# Mutational analysis of a nanobody against a bacterial nucleotidyltransferase domain-containing protein

The target was a nucleotidyltransferase domain-containing protein from Bacteria, and the sequence used may represent one domain of it. The binder was a nanobody of 112 residues. The structures and the effects on binding described here were all computed, none was measured, and whether any of these designs really binds is unknown.

Target sequence: MIKQKYQKELNKLSKQIIENYKPEKIILFGSLANGKIGEDSDIDLLVVKNTKKDYWQRVKDISKAIGNISIDVPKDIINITPKELKHRLSIGDYFVKDIINHGKVIYEKH

Starting nanobody sequence: EVQLVESGGGLVQAGGSLRLSCVASGITSDFEFAAWYRQPPGNERDWVATILDDMTFYADSVKGRFTVSRDNAKNTLYLQMNSLEPEDTATYYCWDVGANIWGQGTLVTVSS

Here is the predicted structure of the unmutated complex.
Amino acid sequence: MIKQKYQKELNKLSKQIIENYKPEKIILFGSLANGKIGEDSDIDLLVVKNTKKDYWQRVKDISKAIGNISIDVPKDIINITPKELKHRLSIGDYFVKDIINHGKVIYEKH
Amino acid sequence: EVQLVESGGGLVQAGGSLRLSCVASGITSDFEFAAWYRQPPGNERDWVATILDDMTFYADSVKGRFTVSRDNAKNTLYLQMNSLEPEDTATYYCWDVGANIWGQGTLVTVSS
Repeated sequence: MIKQKYQKELNKLSKQIIENYKPEKIILFGSLANGKIGEDSDIDLLVVKNTKKDYWQRVKDISKAIGNISIDVPKDIINITPKELKHRLSIGDYFVKDIINHGKVIYEKH
Repeated sequence: EVQLVESGGGLVQAGGSLRLSCVASGITSDFEFAAWYRQPPGNERDWVATILDDMTFYADSVKGRFTVSRDNAKNTLYLQMNSLEPEDTATYYCWDVGANIWGQGTLVTVSS
């Protein structure tokens, strides 16, 4: 029951981001990527898009892309550009490094 | 409890083809959101392909050579691999993304 609810929400969220925001890559991380699913689990996605828009405009675009989705499953969507990602890795950002090393790619453009 | 079992791996000559299968057992998996990964010997796992609803996506290294598909009547996810290269040598894993369930893997060895 809990797994089926997360499955449906992850599918819908991913589909809407892919179709409407059109990113280059999506990486699942956090408890779902590591198999620890509980009632307090989040859907954690890193969304990579090559764009000149600033962070807050990208937040607005993603929010518009996902539209109305269920509030029953907490969601943490982190957006980043390839340039920002490269920079964060170069300065040793452990949070981003952990996502890249232990997260699971679910989508990549091409 | 759902288990995923991959099969269809083996030794194949470069330029050859293989079809991998991933069968879900236990409760019915619909593979609406599923992926294939591979782990080359001594390396980390790499994403290969994703199927989400009726959309499919592929890593650049396999695009045009590999095709992911599913047959819901048989609870089976497939990976058709054509024009195999030695660099495709790996253990291939299926992943039911929504349920976050992985198979145990099937070894593909591509010889020159």

Numbering runs sequentially along each chain and does not follow an antibody scheme. In the starting model, the nanobody sat across a target helix (L10 to E19) and a neighbouring strand (K104 to E108). From CDR1, F33 packed against target L10, N11, S14 and I106. From CDR2, L52 covered N11, S14 and K15, D53 formed a salt bridge with K15, M55 rested on E19, and F57 lay against I18 and Y107. In CDR3, W95 packed against L28, K104 and I106, while the side chain of N100 hydrogen-bonded to the backbone of L32. Framework residues W47 and Y37 also met the strand. Each variant below was compared with the best design so far.

## 1. N100R

The mutation N100R, in CDR3, was predicted to be very harmful, and the starting design was retained. N100 had offered its side chain to the backbone of target L32. The model could not place the arginine variant reliably, so its new contacts cannot be read. One possible reason is that the longer, charged side chain did not fit where the small amide had been.

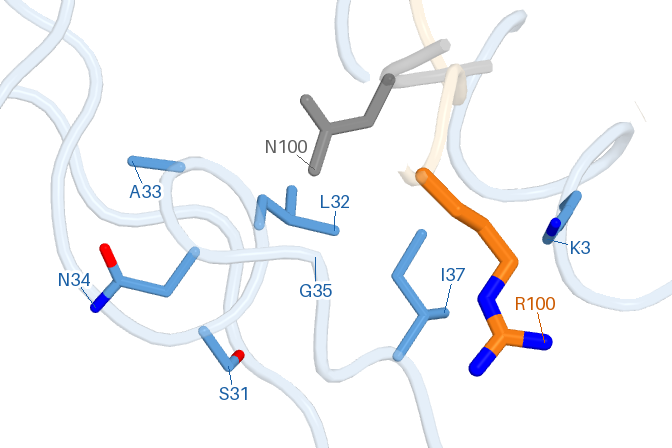
Close-up of N100R laid onto the earlier design's pose, with the old side chain in gray, the new one in orange and target residues including S31, L32 and A33 in blue. Here and below, any dashes link polar atoms that lie close in one sampled model; the text goes by what most predictions agree on, which may be fewer bonds.

## 2. M55Q

The mutation M55Q, in CDR2, reduced predicted binding, and M55 was kept. The methionine had packed against target E19, at the far end of the helix. Glutamine made only slight contact with I18 and E19. The likely cost was nonpolar packing, since glutamine is of similar length but polar.

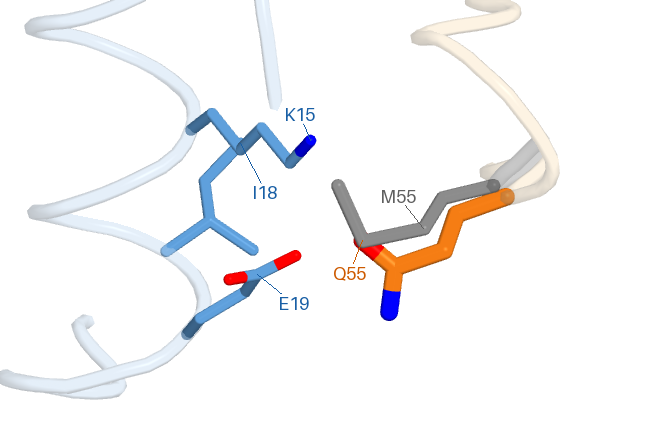
Close-up of M55Q beside target residues K15, I18 and E19.

## 3. F33P/L52F

The double variant F33P/L52F, with one mutation in CDR1 and one in CDR2, was predicted to bind far more weakly, and neither mutation was carried forward. F33 had packed against target L10, N11, S14 and I106, and L52 against N11, S14 and K15. No dependable placement was obtained for the variant. Proline lacks the aromatic ring of F33 and phenylalanine is bulkier than L52, so either change may have disturbed the helix contacts; the pair does not show which mattered.

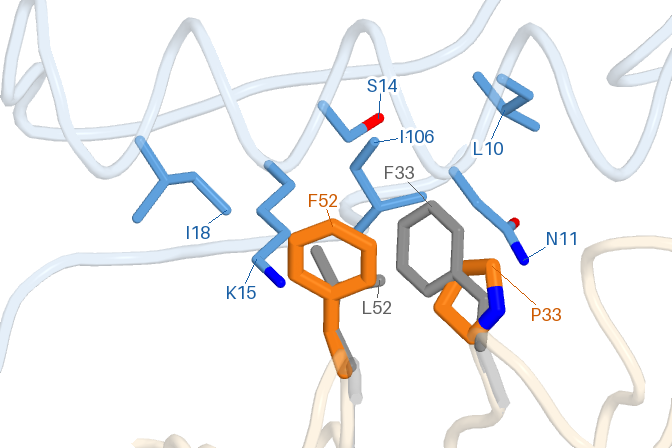
Close-up of F33P/L52F laid onto the earlier design's pose, near target residues L10, N11, S14, K15 and I106.

## 4. W95Y

Predicted binding was greatly reduced by W95Y, in CDR3, and the tryptophan stayed. W95 had packed against target L28, K104 and I106, bridging two strands. The tyrosine variant had no trustworthy pose. Both residues are aromatic, so the inference is that the smaller ring of tyrosine filled this site less well.

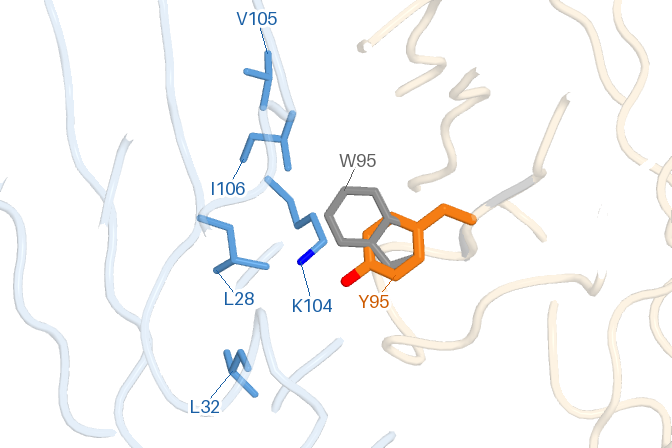
Close-up of W95Y laid onto the earlier design's pose, near target residues L28, L32, K104 and I106.

## 5. E32S

The mutation E32S, in CDR1, improved predicted binding, and S32 became part of the best design so far. The contacts explain little of this: glutamate had only brushed target N11, and serine did the same. A tentative reading is that a small, neutral side chain suited this spot better than a negatively charged one.

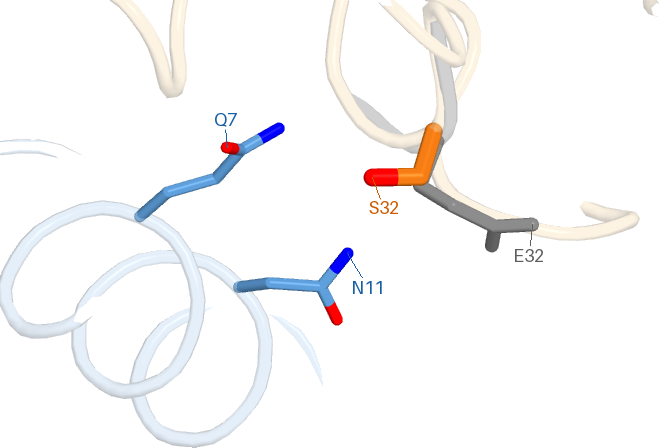
Close-up of E32S beside target residues Q7 and N11.

## 6. N100R

N100R was tried again, now in the presence of S32, and was again predicted to be very harmful. N100 therefore remained, with its side chain hydrogen-bonded to the backbone of target L32. As before, the arginine could not be positioned with any certainty. The change at position 32 had evidently not made room, in the model, for this large charged residue.

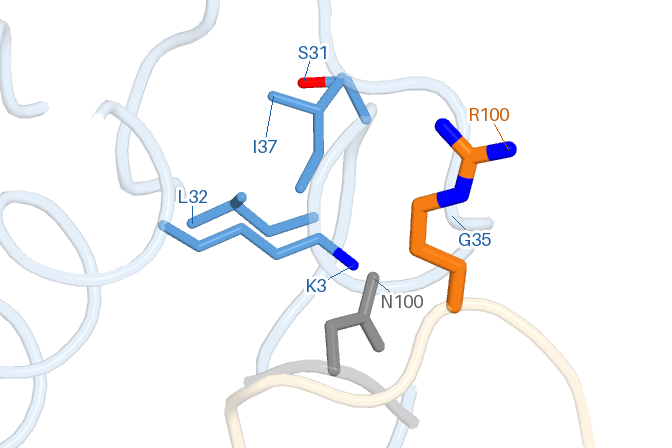
Close-up of N100R laid onto the earlier design's pose, near target residues K3, S31, L32, G35 and I37.

## 7. F33L/A99S

The variant F33L/A99S, changing CDR1 and CDR3, was predicted to bind more weakly, and both mutations were dropped. L33 kept only the packing against target L10, losing N11, S14 and I106. A99 had lightly contacted K3 and Q7; S99 touched K3 alone. New contacts appeared elsewhere, including hydrogen bonds from S32 to N11 and from N100 to the backbone of A33, but they did not compensate. The loss of the aromatic ring at position 33 is a plausible cause, although the pair does not isolate it.

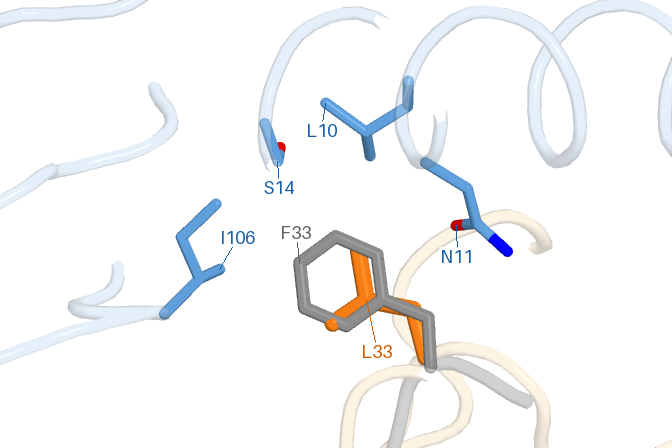
Close-up of F33L beside target residues L10, N11, S14 and I106.

## 8. F57D/G98A

Combining F57D in CDR2 with G98A in CDR3 gave a large predicted loss of binding, so F57 and G98 were retained. F57 had packed against target I18 and Y107, whereas G98 had only grazed Q7. The variant's pose was too uncertain to interpret. A charged aspartate would be poorly suited to the largely nonpolar site of F57, but a contribution from G98A cannot be excluded.

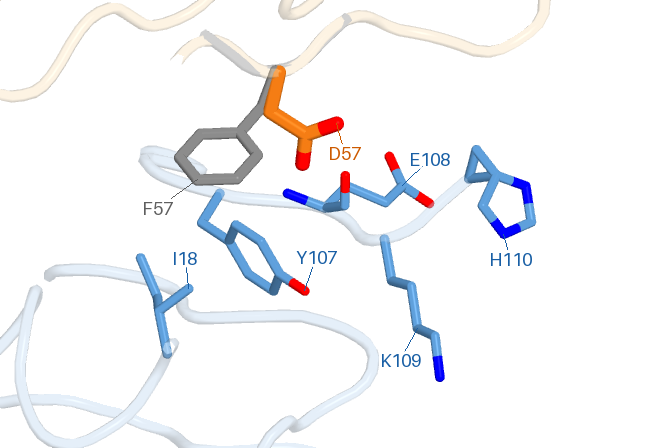
Close-up of F57D laid onto the earlier design's pose, near target residues I18, Y107, E108 and H110.

## 9. A99S/N100R

The CDR3 pair A99S/N100R was predicted to bind more tightly and was carried forward together. S99 made only slight contact with target M1 and I37. R100, now confidently placed, hydrogen-bonded to the backbone of S31, packed against L32 and formed a salt bridge with D40. W95 exchanged its packing on I106 for A33, and W47 gained I106. N100R alone had failed on this same background, so in the model the arginine depended on A99S. The contacts do not say why, but once placed, its length and positive charge could account for the added interactions.

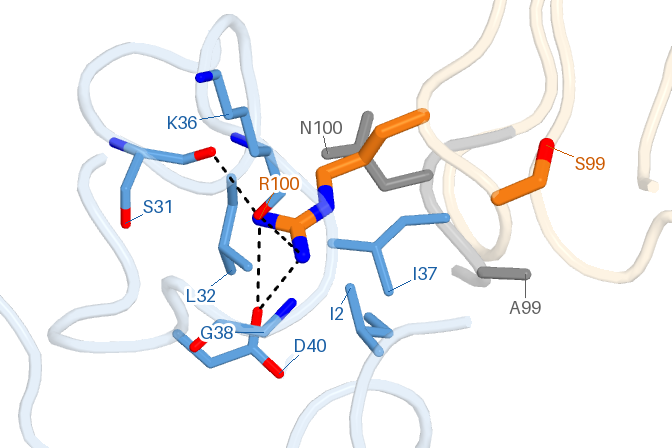
Close-up of A99S/N100R beside target residues S31, L32, I37 and D40.

## 10. F33Y/S99D

The variant F33Y/S99D, in CDR1 and CDR3, was predicted to bind far more weakly, leaving F33 and S99 in place. F33 had held its packing against target L10, N11, S14 and I106, while S99 had only skimmed M1 and I37. Neither new side chain could be located with confidence. Tyrosine adds a polar hydroxyl to the ring and aspartate adds a negative charge; which of them did the harm is unresolved.

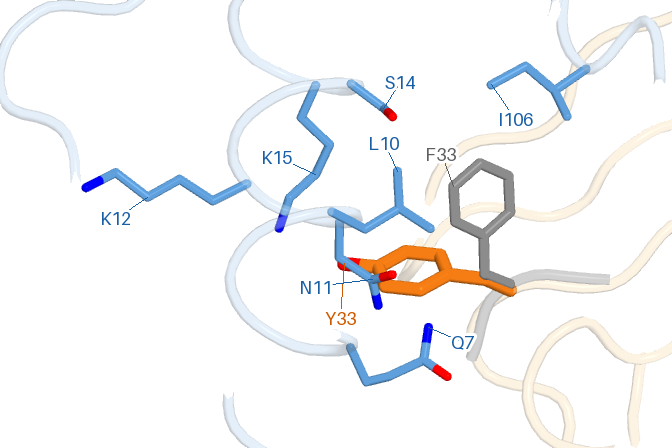
Close-up of F33Y laid onto the earlier design's pose, near target residues L10, N11, S14, K15 and I106.

## 11. F57L

The single mutation F57L, in CDR2, was predicted to be very harmful, and F57 was kept. The phenylalanine had packed against target I18 and Y107, and the leucine variant gave no reliable pose. Leucine is nonpolar too, so greasiness alone appeared insufficient; the aromatic ring itself may have been needed beside these residues.

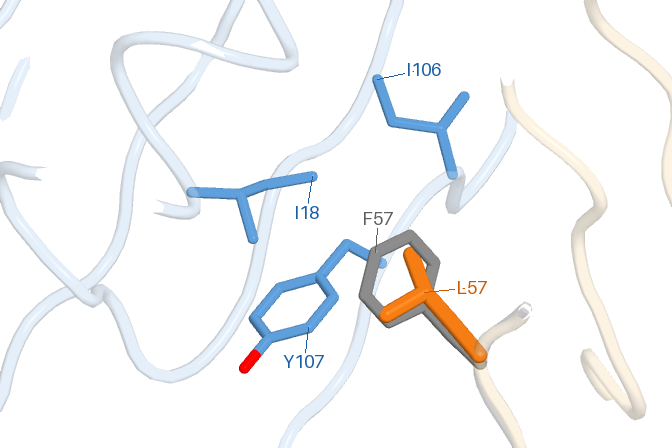
Close-up of F57L beside target residues I18, I106 and Y107.

## 12. F33W/R100K

F33W/R100K, altering CDR1 and CDR3, greatly reduced predicted binding, and neither mutation was accepted. F33 had packed against target L10, N11, S14 and I106, and R100 had engaged S31, L32 and D40. The modelled pose of the variant could not be trusted. Tryptophan is larger than phenylalanine, and lysine keeps the positive charge but has fewer polar groups than arginine. The pair leaves their separate effects open.

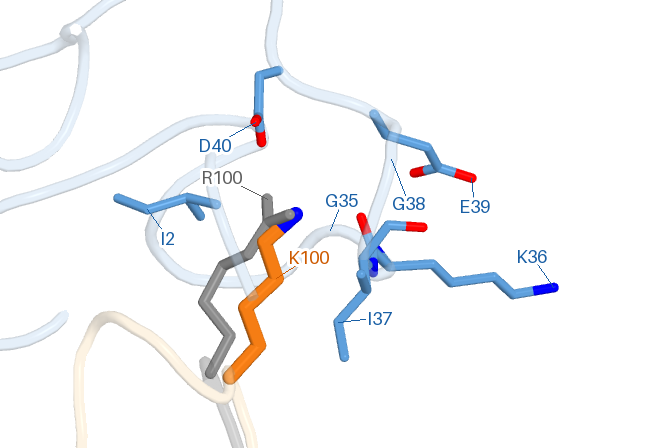
Close-up of R100K laid onto the earlier design's pose, near target residues G35, I37, E39 and D40.

## 13. S32G/D53S

Replacing S32 in CDR1 and D53 in CDR2 together, as S32G/D53S, was predicted to weaken binding severely, and both original residues were retained. S32 had hydrogen-bonded to target N11; G32 merely neared Q7. D53 had hydrogen-bonded to N11 and formed a salt bridge with K15, whereas S53 only packed against N11. The whole pose shifted, and F33 and W47 lost contacts as well. The loss of polar and charged interactions with the helix is a reasonable explanation, shared between the two mutations.

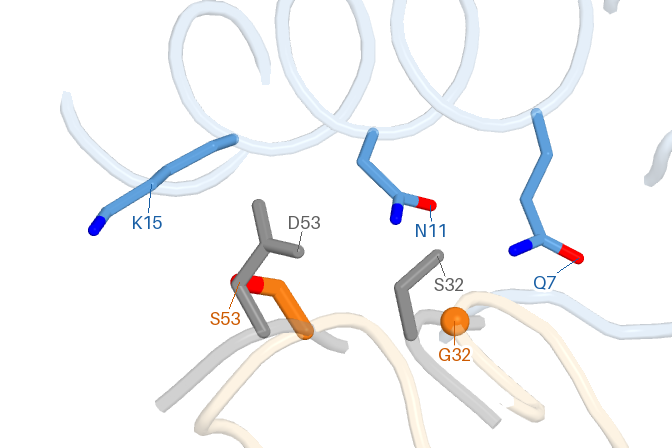
Close-up of S32G/D53S beside target residues Q7, N11 and K15.

## 14. S32E

S32E, which restored the original CDR1 glutamate, was predicted to be very harmful, so S32 stayed. The serine had hydrogen-bonded to target N11, and the glutamate variant lacked a dependable pose. This agreed with the earlier gain from E32S: a larger, negatively charged side chain seemed ill suited to this place.

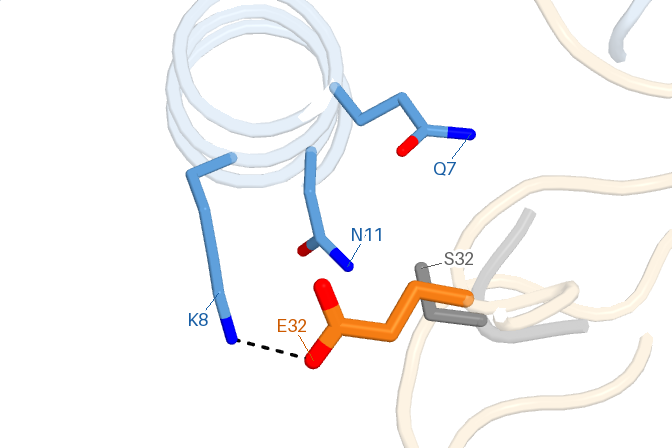
Close-up of S32E beside target residues Q7, K8 and N11.

## 15. Y58Q

With Y58Q, in CDR2, predicted binding was improved, and Q58 was carried forward. Contact at the site itself hardly changed, as both tyrosine and glutamine only just reached target E108. Elsewhere, R100 gained a hydrogen bond to the backbone of E39 and lost its salt bridge with D40. These contacts do not clearly explain the improvement.

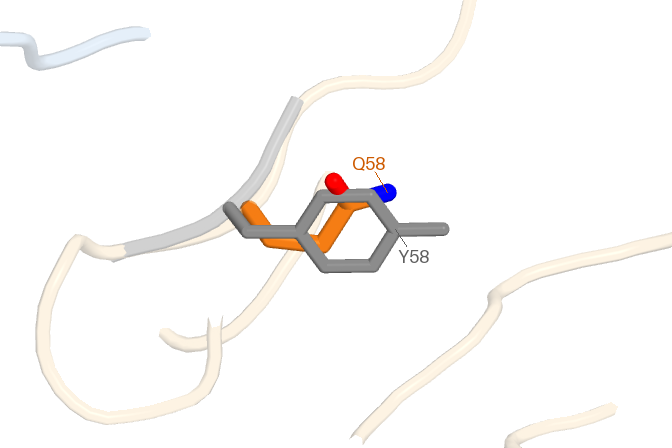
Close-up of Y58Q, where no target residue is close enough to be drawn.

## 16. S29Y

S29Y, in CDR1, was predicted to bind far more weakly, and S29 was kept. Neither serine nor tyrosine held a lasting contact with the target, so the contacts offer no explanation for so large an effect. Tyrosine is much bulkier, but how that would act here remains unknown.

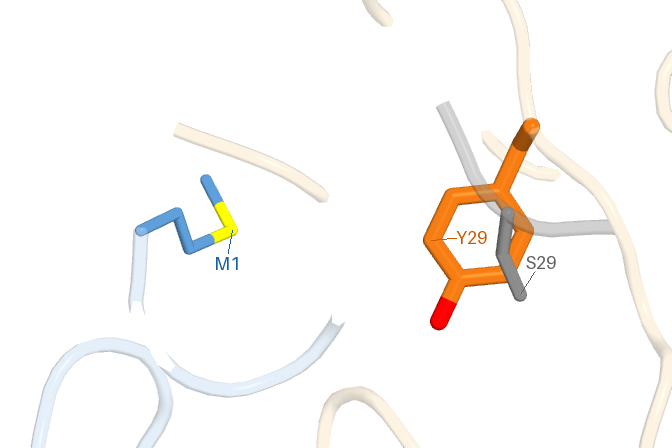
Close-up of S29Y beside target residue M1.

## 17. R100G

Predicted binding was greatly reduced by R100G, in CDR3, and the arginine was retained. R100 had hydrogen-bonded to the backbone of target S31 and E39 and packed against L32. G100 had only faint contact with L32 and G35. The pose also shifted, costing S32 its hydrogen bond to N11. Glycine has no side chain with which to replace these interactions, which probably explains much of the loss.

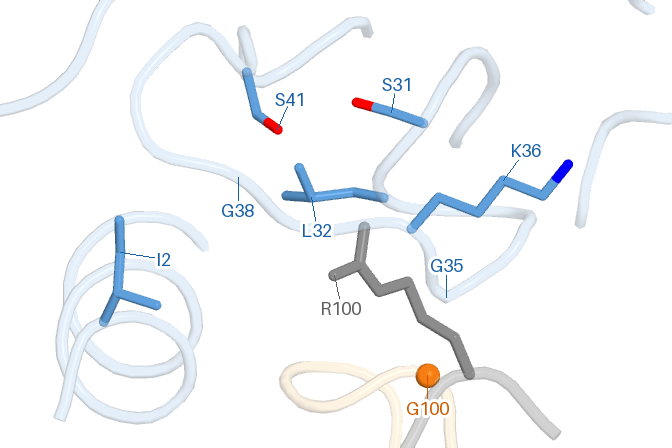
Close-up of R100G beside target residues S31, L32, G35 and K36.

## 18. F33W

F33W, tested alone in CDR1, was predicted to be very harmful, so F33 remained. The phenylalanine had packed against target L10, N11, S14 and I106, and the tryptophan could not be placed convincingly. The larger ring system was probably too bulky for this site. On its own, it was enough to cause a large predicted loss.

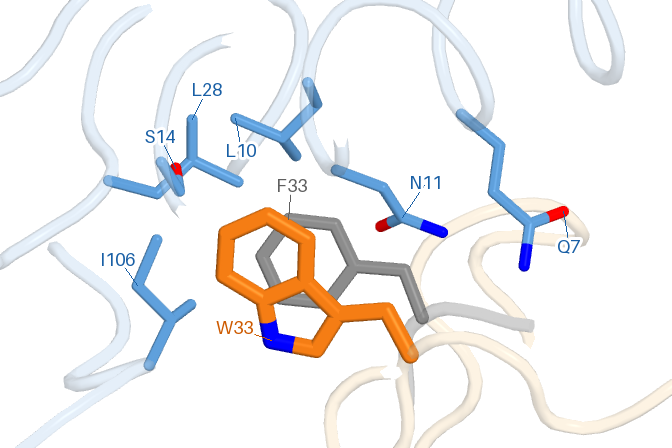
Close-up of F33W beside target residues L10, N11, S14, L28 and I106.

## 19. R100N

R100N, returning the original CDR3 asparagine, was predicted to bind far more weakly, and R100 was kept. N100 hydrogen-bonded to the backbone of target L32, but the arginine's bonds to the backbone of S31 and E39 were gone. D53 also lost packing against N11 and K15. The shorter, neutral side chain probably could not make up for the arginine's reach.

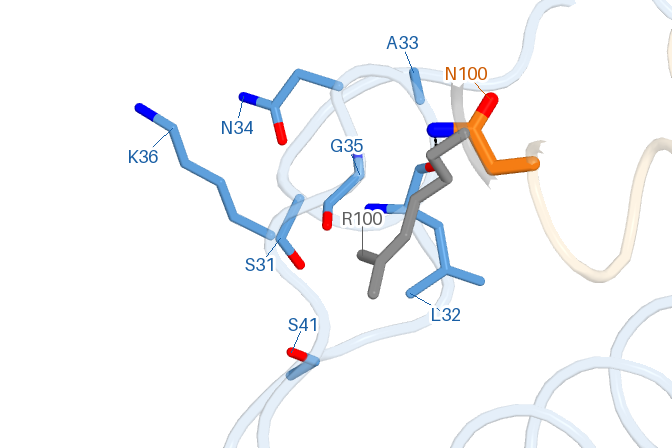
Close-up of R100N beside target residues S31, L32, A33 and G35.

## The best design and what this target wants

The overall best design was the Y58Q variant, which carried E32S, Y58Q, A99S and N100R. Its predicted binding was far better than that of the starting design, and its modelled interface was confident.

Final nanobody sequence: EVQLVESGGGLVQAGGSLRLSCVASGITSDFSFAAWYRQPPGNERDWVATILDDMTFQADSVKGRFTVSRDNAKNTLYLQMNSLEPEDTATYYCWDVGSRIWGQGTLVTVSS

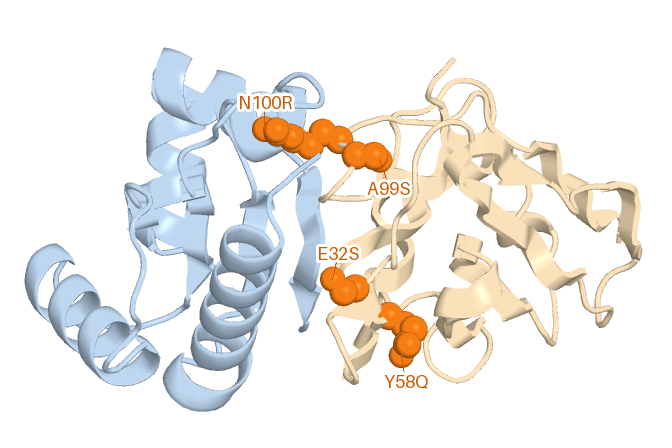
The whole final complex, with the target in pale blue, the binder in pale orange and the side chains that differ from the start as orange spheres.

The predictions favored a nanobody that laid aromatic side chains over the target's helix and strand and framed them with well-placed polar groups. Position 33 favored phenylalanine against L10, N11, S14 and I106. Tryptophan alone was harmful there, and leucine, proline and tyrosine appeared only in unsuccessful pairs. Position 57 favored phenylalanine beside I18 and Y107, where even leucine failed, and position 95 favored tryptophan over tyrosine. At position 55, methionine was preferred to glutamine near E19.

Among the polar positions, serine at 32 was favored and glutamate was best avoided. D53 appeared valuable for its salt bridge with K15, though its replacement was tested only together with S32G. Arginine at 100 was favored for reaching the backbone of S31 and E39, but only with serine at 99; glycine and asparagine were poor substitutes, and lysine was never tested alone. Glutamine at 58 and serine at 29 were also favored, for reasons the contacts do not reveal.